The target is coenzyme PQQ synthesis protein D from Eubacteriales.

Target sequence: MKIKEGFIKRQVGERVVVVPIGEAAKNFHGMINLNETGGELWDLLKENTDEDKLLESMLEIYEIEPEQAQKSMKTFLRKLREAGVLEE

Starting nanobody, numbered sequentially along the chain: QVQLVESGGGLVQPGGSLRLSCAASGFTVSDYIMIWVRQAPGKGPEWIAYIRGDRTKIRDDSTKGRFTISRDNAKNTLYLQMTSLKPEDTALYYCARGGRRRRGGYYRGPGTQVTVSS

Predicted structure:
């Protein structure tokens, strides 16, 4: 899975957001706010990957229990899927 | 410097038991999130259990109450007790030290093979 073409991460003031560009802007309304963890996961999702690899990356980056990291990752991925920005 | 060495794997019949050990050196296991992970052939790594301070967690959806994690601080060693083993438990089992800081700190051992033949 990875981020679909036409979606980019932008710094807007103190916020980091995901916005559509090009053809994606025709079918996507609004933006997605990213916190620090969301920004890190977004960068990892620029390349094709899977949930197991993402989780291992989170355990390398953060001092976090695996169950909590997994819950946070799954919640984030669900939001990306519901927003239509994630390619399986 | 930092070293994790797993042992206790092997070939076991379904229904059998094994106790895996992870001997640590170069750090104190009680200071870190310590994790057991397994990787079955052709699959990604799956965390099985972890211990942080006095708290333990077992991944119930995959172990179904058959595994227990523990730590012996005097021996600086992590354990995984496995019972009622099934062919689906066949995997390379390794221990990992969770990251403490953003750059580095995560470390995994080479693992010990568990093979459950039906």
């Amino acid at each position: 899975m990875k981020i679909k073409e036409g979606f980019i991460k932008r710094q807007v003031g103190e916020r980091v957001v995901v916005v559509p560009i090009g053809e994606a802007a025709k079918n996507f309304h609004g933006m997605i706010n990213l916190n620090e963890t969301g920004g890190e996961l977004w960068d990892l999702l620029k390349e094709n990957t899977d949930e197991d690899k993402l989780l291992e990356s989170m355990l390398e980056i953060y001092e976090i229990e695996p169950e909590q990291a997994q819950k946070s990752m799954k919640t984030f991925l669900r939001k990306l899927r519901e927003a239509g920005v994630l390619e399986e | 410097q930092v070293q994790l060495v797993e042992s206790g794997g092997g070939l076991v019949q379904p229904g059998g038991s094994l106790r895996l050990s992870c001997a640590a050196s170069g750090f104190t296991v009680s200071d870190y999130i310590m994790i057991w992970v397994r990787q079955a052939p052709g699959k990604g790594p799956e965390w099985i259990a972890y211990i942080r301070g006095d708290r333990t967690k077992i991944r119930d959806d995959s172990t179904k109450g058959r595994f227990t994690i523990s730590r012996d601080n005097a021996k600086n060693t992590l354990y995984l007790q496995m019972t009622s083993l099934k062919p689906e438990d066949t995997a390379l089992y390794y221990c990992a030290r969770g990251g403490r800081r953003r750059r580095g700190g995560y470390y995994r051992g080479p693992g010990t093979q568990v093979t459950v033949s039906s």

All structures and changes in binding described here were predicted by a model, and none was measured in the lab.

## Candidate 1: I35L

Given I35L, the model expected diminished binding, so the starting design remained the template, the best design so far. In CDR1 of the binder, I35 had rested against target P66. With leucine there, the model found no reliable binding pose. The two side chains are the same size but branch differently, which suggested that shape mattered at this contact.

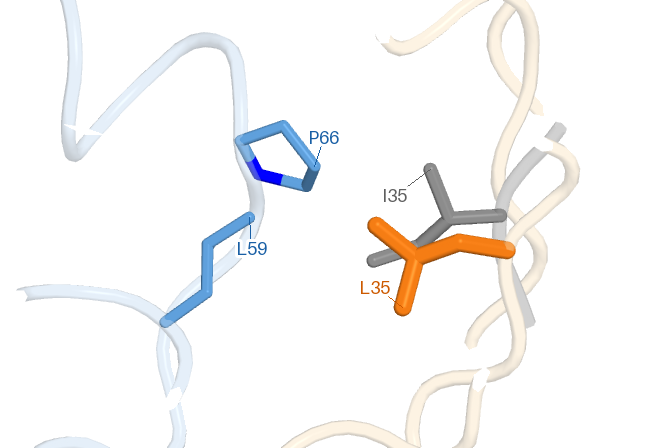
I35L near target L59 and P66, with the old side chain in gray, the new one in orange and target residues in blue. In every panel, a dashed line is a polar contact in that particular model; the discussion ignores those that don't recur across predictions.

## Candidate 2: R52N and R101T

The binder bearing R52N and R101T was predicted to engage the target more tightly, and it became the template. In CDR2, R52 had formed salt bridges with target E63 and E65, whereas N52 lay against E65 and hydrogen-bonded to it. In CDR3, R101 had grazed target E60 and I61, and T101 grazed only I61.

Elsewhere, binder P45 gained contact with target E56 and binder R102 with target I61, while binder G99 lost its backbone hydrogen bond to target L59. The new packing may have outweighed the losses, but neither mutation could be credited alone.

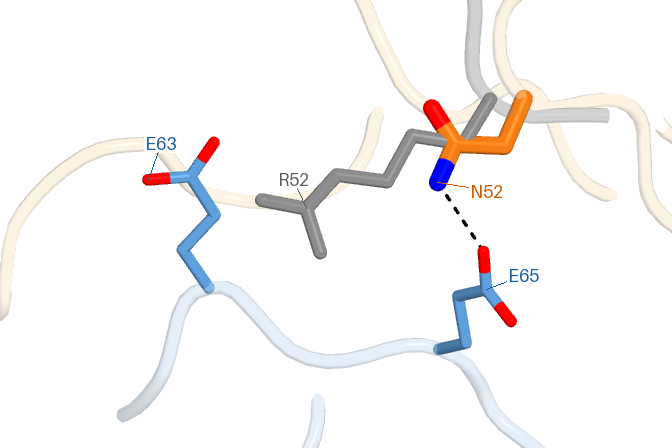
R52N beside target E63 and E65.

## Candidate 3: I33L and N52R

Applied together, I33L and N52R were predicted to be detrimental, and they were dropped. In CDR1, I33 had packed against target I64 and E65, while L33 met E65 and P66. The restored R52 regained its salt bridges to target E63 and E65, but binder R100 lost its own to E63. The two arginines may have competed for one carboxylate.

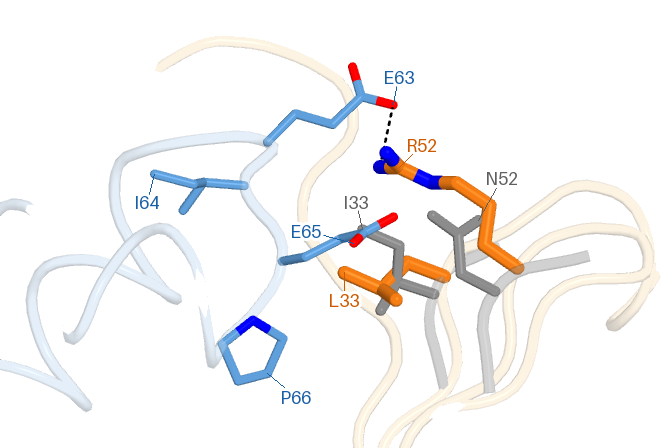
I33L and N52R with target E63, I64, E65 and P66.

## Candidate 4: R59L and Y106H

Relative to the template, R59L with Y106H strongly disfavored the modelled complex and was not kept. Binder R59 had only brushed target Q70, whereas Y106 in CDR3 had lain against target L59 and E60. The candidate could not be placed with confidence. Histidine, smaller and more polar, may have replaced the tyrosine ring poorly, although the lost arginine could also have mattered.

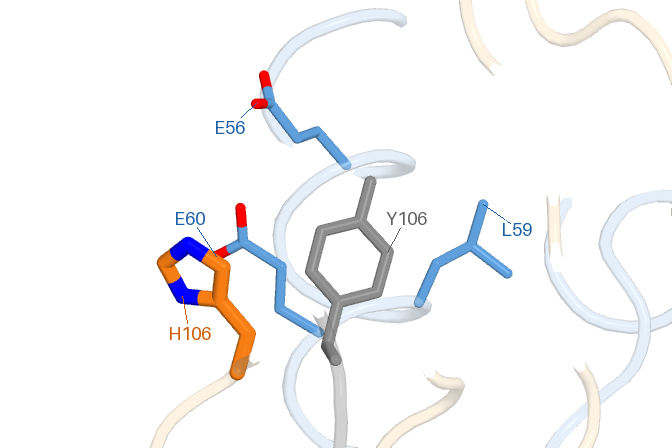
Y106H near target E56, L59 and E60.

## Candidate 5: R55P and T101L

With R55P and T101L, predicted binding moved sharply downward, and the template stood. R55 in CDR2 had formed a salt bridge with target E65, and T101 had lightly touched target I61. No dependable pose emerged. Proline removes the charge and restricts the backbone, making it a plausible cause, but its effect was not separated from that of the leucine.

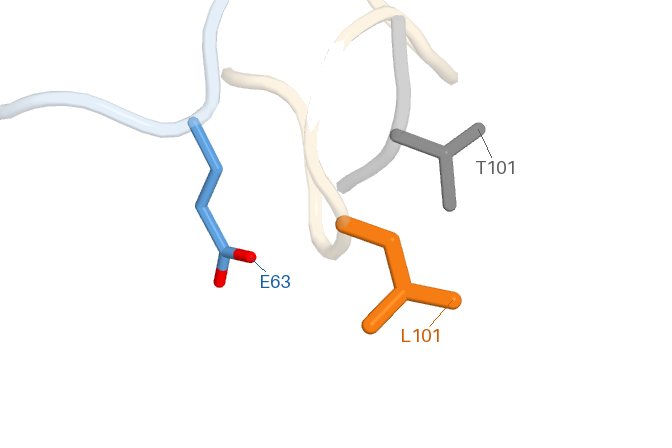
T101L near target E63.

## Candidate 6: I33H

Given I33H alone, the model expected greatly diminished binding, and isoleucine stayed. Its packing against target I64 and E65 gave way to an uncertain pose. A rigid, polar ring seemed a poor substitute for an aliphatic side chain on this patch.

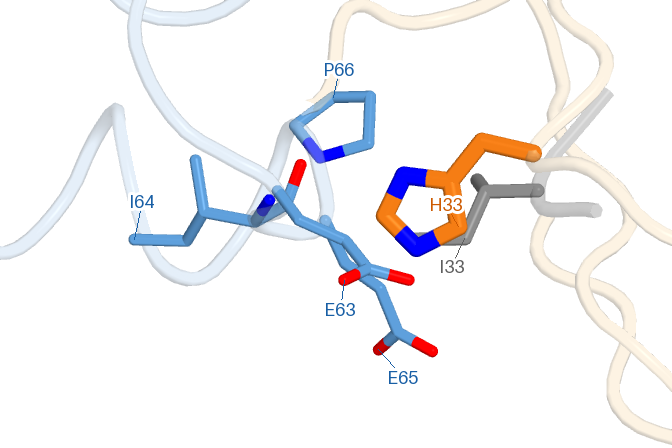
I33H with target E63, I64, E65 and P66.

## Candidate 7: I33M and R100K

The binder carrying I33M and R100K was computed to hold the target more tightly, and both mutations were carried forward. M33 packed against target E65 and P66, where isoleucine had met I64 and E65. K100 preserved the arginine's salt bridge to target E63, and binder N52 kept its hydrogen bond to target E65 but no longer packed against it. Flexible, nonpolar methionine may have fitted the surface better, though the contacts did not clearly explain the gain or assign it to either mutation.

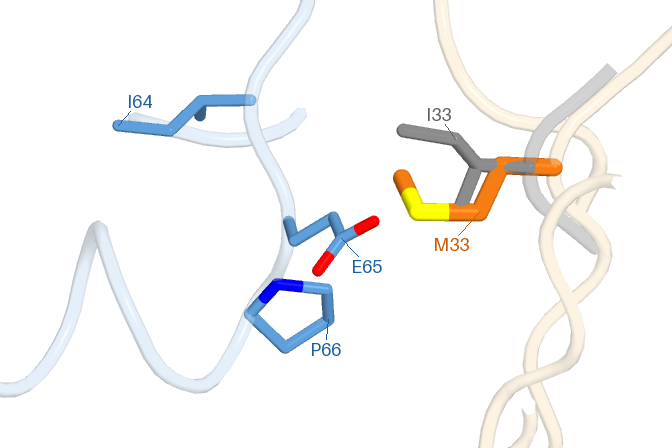
I33M beside target I64, E65 and P66.

## Candidate 8: M33E

Applied to the new template, M33E was predicted to be highly detrimental and was discarded. Methionine had sat against target E65 and P66, and glutamate left the model without a trustworthy pose. The likely problem was a negative charge placed next to target E65, together with the loss of nonpolar packing.

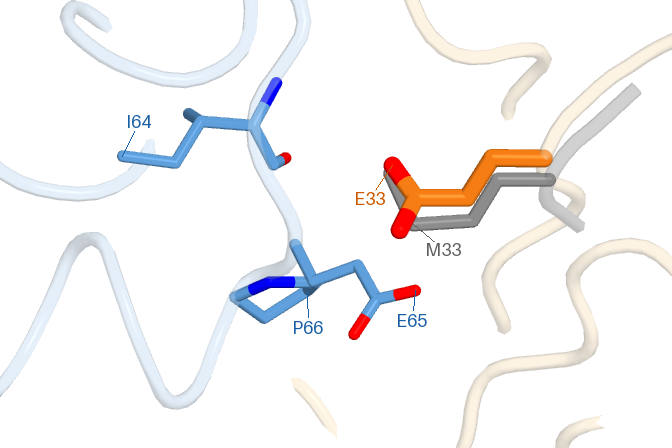
M33E beside target I64, E65 and P66.

## Candidate 9: R103Y

Relative to the template, R103Y seemed in the model to disfavor complex formation, so arginine was retained. Both residues at this CDR3 position packed against target I61 and shared a backbone hydrogen bond with it. However, the salt bridge to target E40 became a hydrogen bond, and neighboring binder R102 lost its packing against I61. A neutral hydroxyl was probably a weaker partner for the carboxylate than a positive charge.

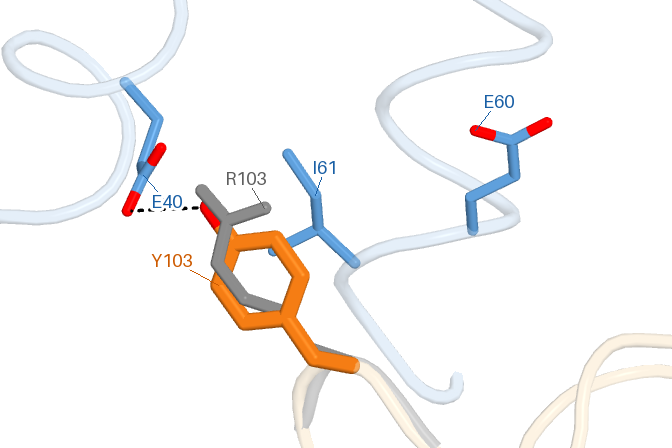
R103Y with target E40, E60 and I61.

## Candidate 10: N52E and K100N

For N52E with K100N, the direction of predicted binding was steeply downward, and neither was kept. N52 had hydrogen-bonded to target E65, and K100 had paired with target E63. The candidate had no convincing pose. Adding an acid and removing a base both plausibly worked against approach to these glutamates.

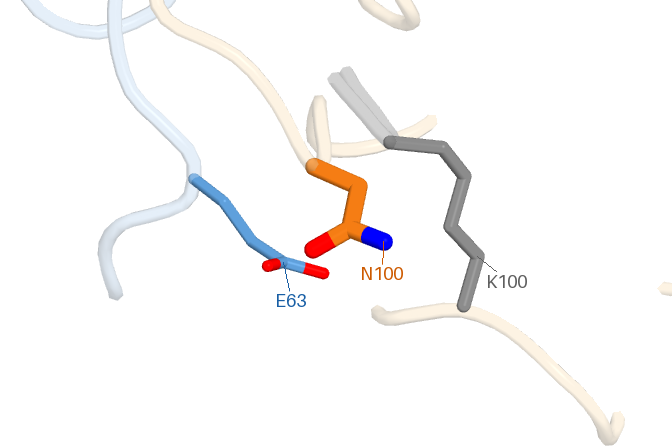
K100N near target E63.

## Candidate 11: G99N and R102L

Given G99N and R102L, the model expected weaker binding, and the template was unchanged. G99 had skimmed target L59 and E63, while R102 had formed salt bridges with target E36 and E40 and packed against I61.

The candidate adopted a different pose. N99 made hydrogen bonds involving the backbone with target D52, while L102 made a backbone hydrogen bond to target E51 and packed against E51, L77 and R81. These new contacts apparently did not make up for the arrangement they replaced.

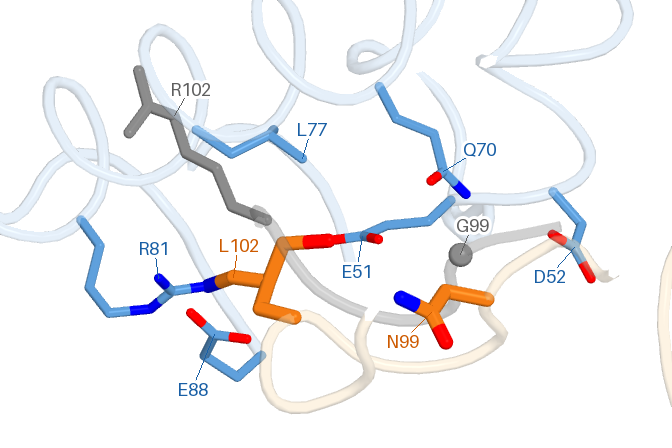
R102L and G99N, with the old binder laid onto the new pose, near target E51, D52, L77 and R81.

## Candidate 12: G99A

The binder bearing G99A was predicted to engage the target more tightly and became the template. Alanine kept glycine's light contacts with target L59 and E63 and added others with E60 and Y62. Binder M33 also gained packing against target I64, although binder P45 and W47 lost contact with target K53 and L55, respectively. The added methyl group may have filled a small gap or steadied CDR3.

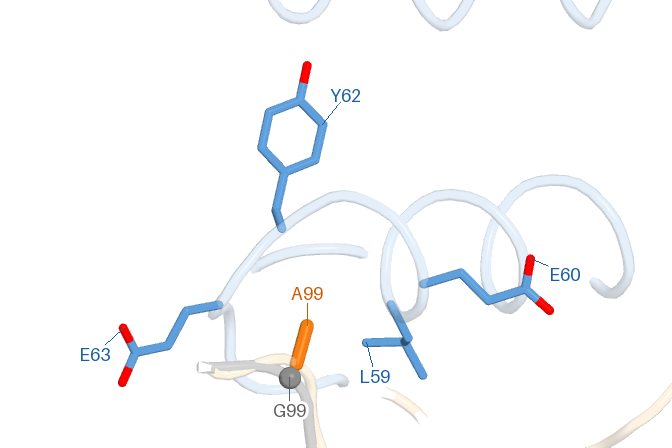
G99A among target L59, E60, Y62 and E63.

## Candidate 13: M33L and Y106R

In combination, M33L and Y106R were predicted to be very harmful to binding and were set aside. L33 retained contact with target E65 and P66 but lost I64. R106 packed against target L59 and E60, as tyrosine had, and added a salt bridge to target E56.

Meanwhile, binder Y94 lost its hydrogen bond to that same E56, and binder P45 and R102 lost their packing against target D52 and I61, respectively. The new salt bridge thus came with losses across the interface, which may have outweighed it.

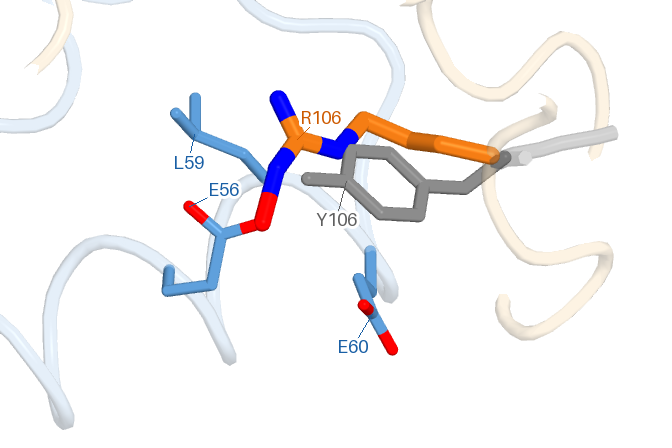
Y106R with target E56, L59 and E60.

## Candidate 14: N52K and Y106R

Compared with the template, N52K with Y106R strongly disfavored the predicted complex and was rejected. N52 had hydrogen-bonded to target E65, and Y106 had covered target L59 and E60. The model could not settle on a pose for the candidate. Extra positive charge was evidently not sufficient, even against an acidic surface.

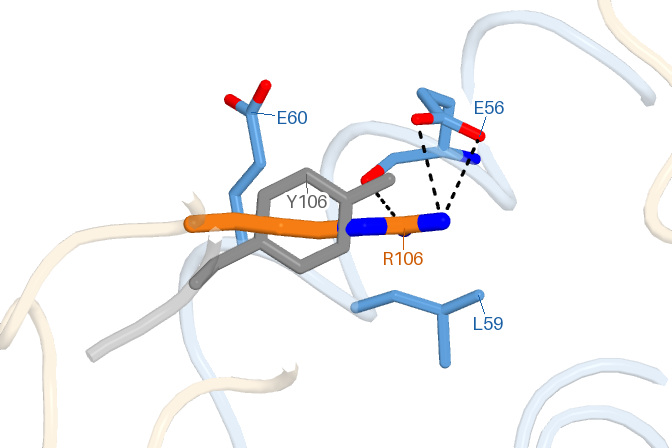
Y106R near target E56, L59 and E60.

## Candidate 15: M33L and A99G

With M33L and A99G, computed binding went down, and the template held. L33 again lacked methionine's contact with target I64, and G99 no longer reached target E60 or Y62. Binder K100 recovered a salt bridge to target E63 that the template lacked. Since A99G undid an earlier gain, the decline could not be attributed to leucine alone.

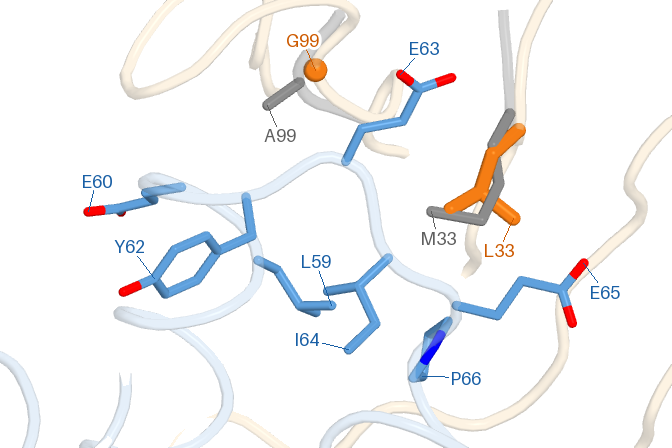
M33L and A99G with target L59, E60 and Y62 through P66.

## Candidate 16: R55T and R59Y

Given R55T and R59Y, the model expected much weaker binding, and neither was adopted. Binder R55 had paired with target E65, and binder R59 had just reached target Q70. No reliable pose remained. Losing the salt bridge was a reasonable explanation, consistent with the candidate carrying R55P, but neither arginine was ever changed alone.

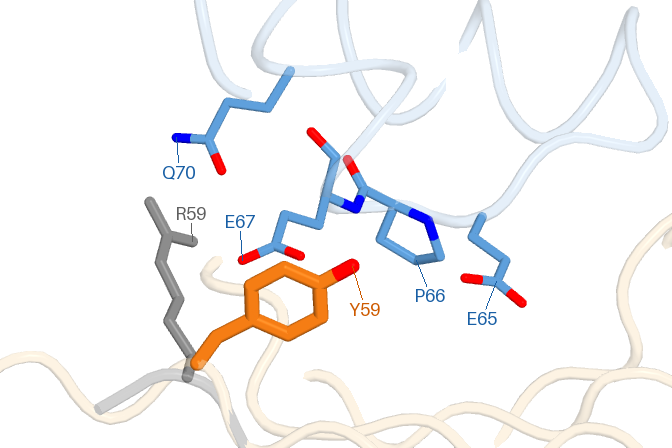
R59Y, with the candidate laid onto the template's pose, near target E65, P66, E67 and Q70.

## The resulting design

The best design was candidate 12, carrying I33M, R52N, G99A, R100K and R101T. It was predicted to bind far better than the starting nanobody, with a confidently modelled interface.

Final sequence: QVQLVESGGGLVQPGGSLRLSCAASGFTVSDYMMIWVRQAPGKGPEWIAYINGDRTKIRDDSTKGRFTISRDNAKNTLYLQMTSLKPEDTALYYCARGAKTRRGGYYRGPGTQVTVSS

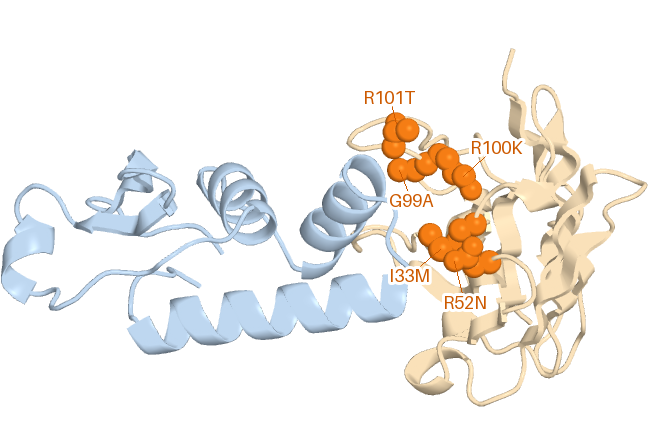
The whole final complex, with the target in pale blue, the binder in pale orange and side chains that differ from the start as orange spheres.

## What the predictions favored

The predictions favored close packing combined with well-placed positive charges. Along target I64 to E67, the packing came from binder M33, I35, W47 and Y50. Target E65 took hydrogen bonds from binder Y50 and N52 and a salt bridge from R55, while binder K57 paired with target E67. Framework residues P45, Y94 and R108 met target E56.

In CDR3, the preferred residues were a small alanine at 99, arginines at 102 and 103 facing the acidic patch at target E36 and E40, and tyrosine at 106 against target L59 and E60.

Single mutations argued against histidine or glutamate at binder position 33, leucine at 35 and tyrosine at 103. Paired mutations argued, less directly, against leucine at 33, a charged residue at 52, and replacing binder R55, R59, R102 or Y106. Overall, the model favored keeping the well-placed arginines and refining the fit around them over simply adding charge.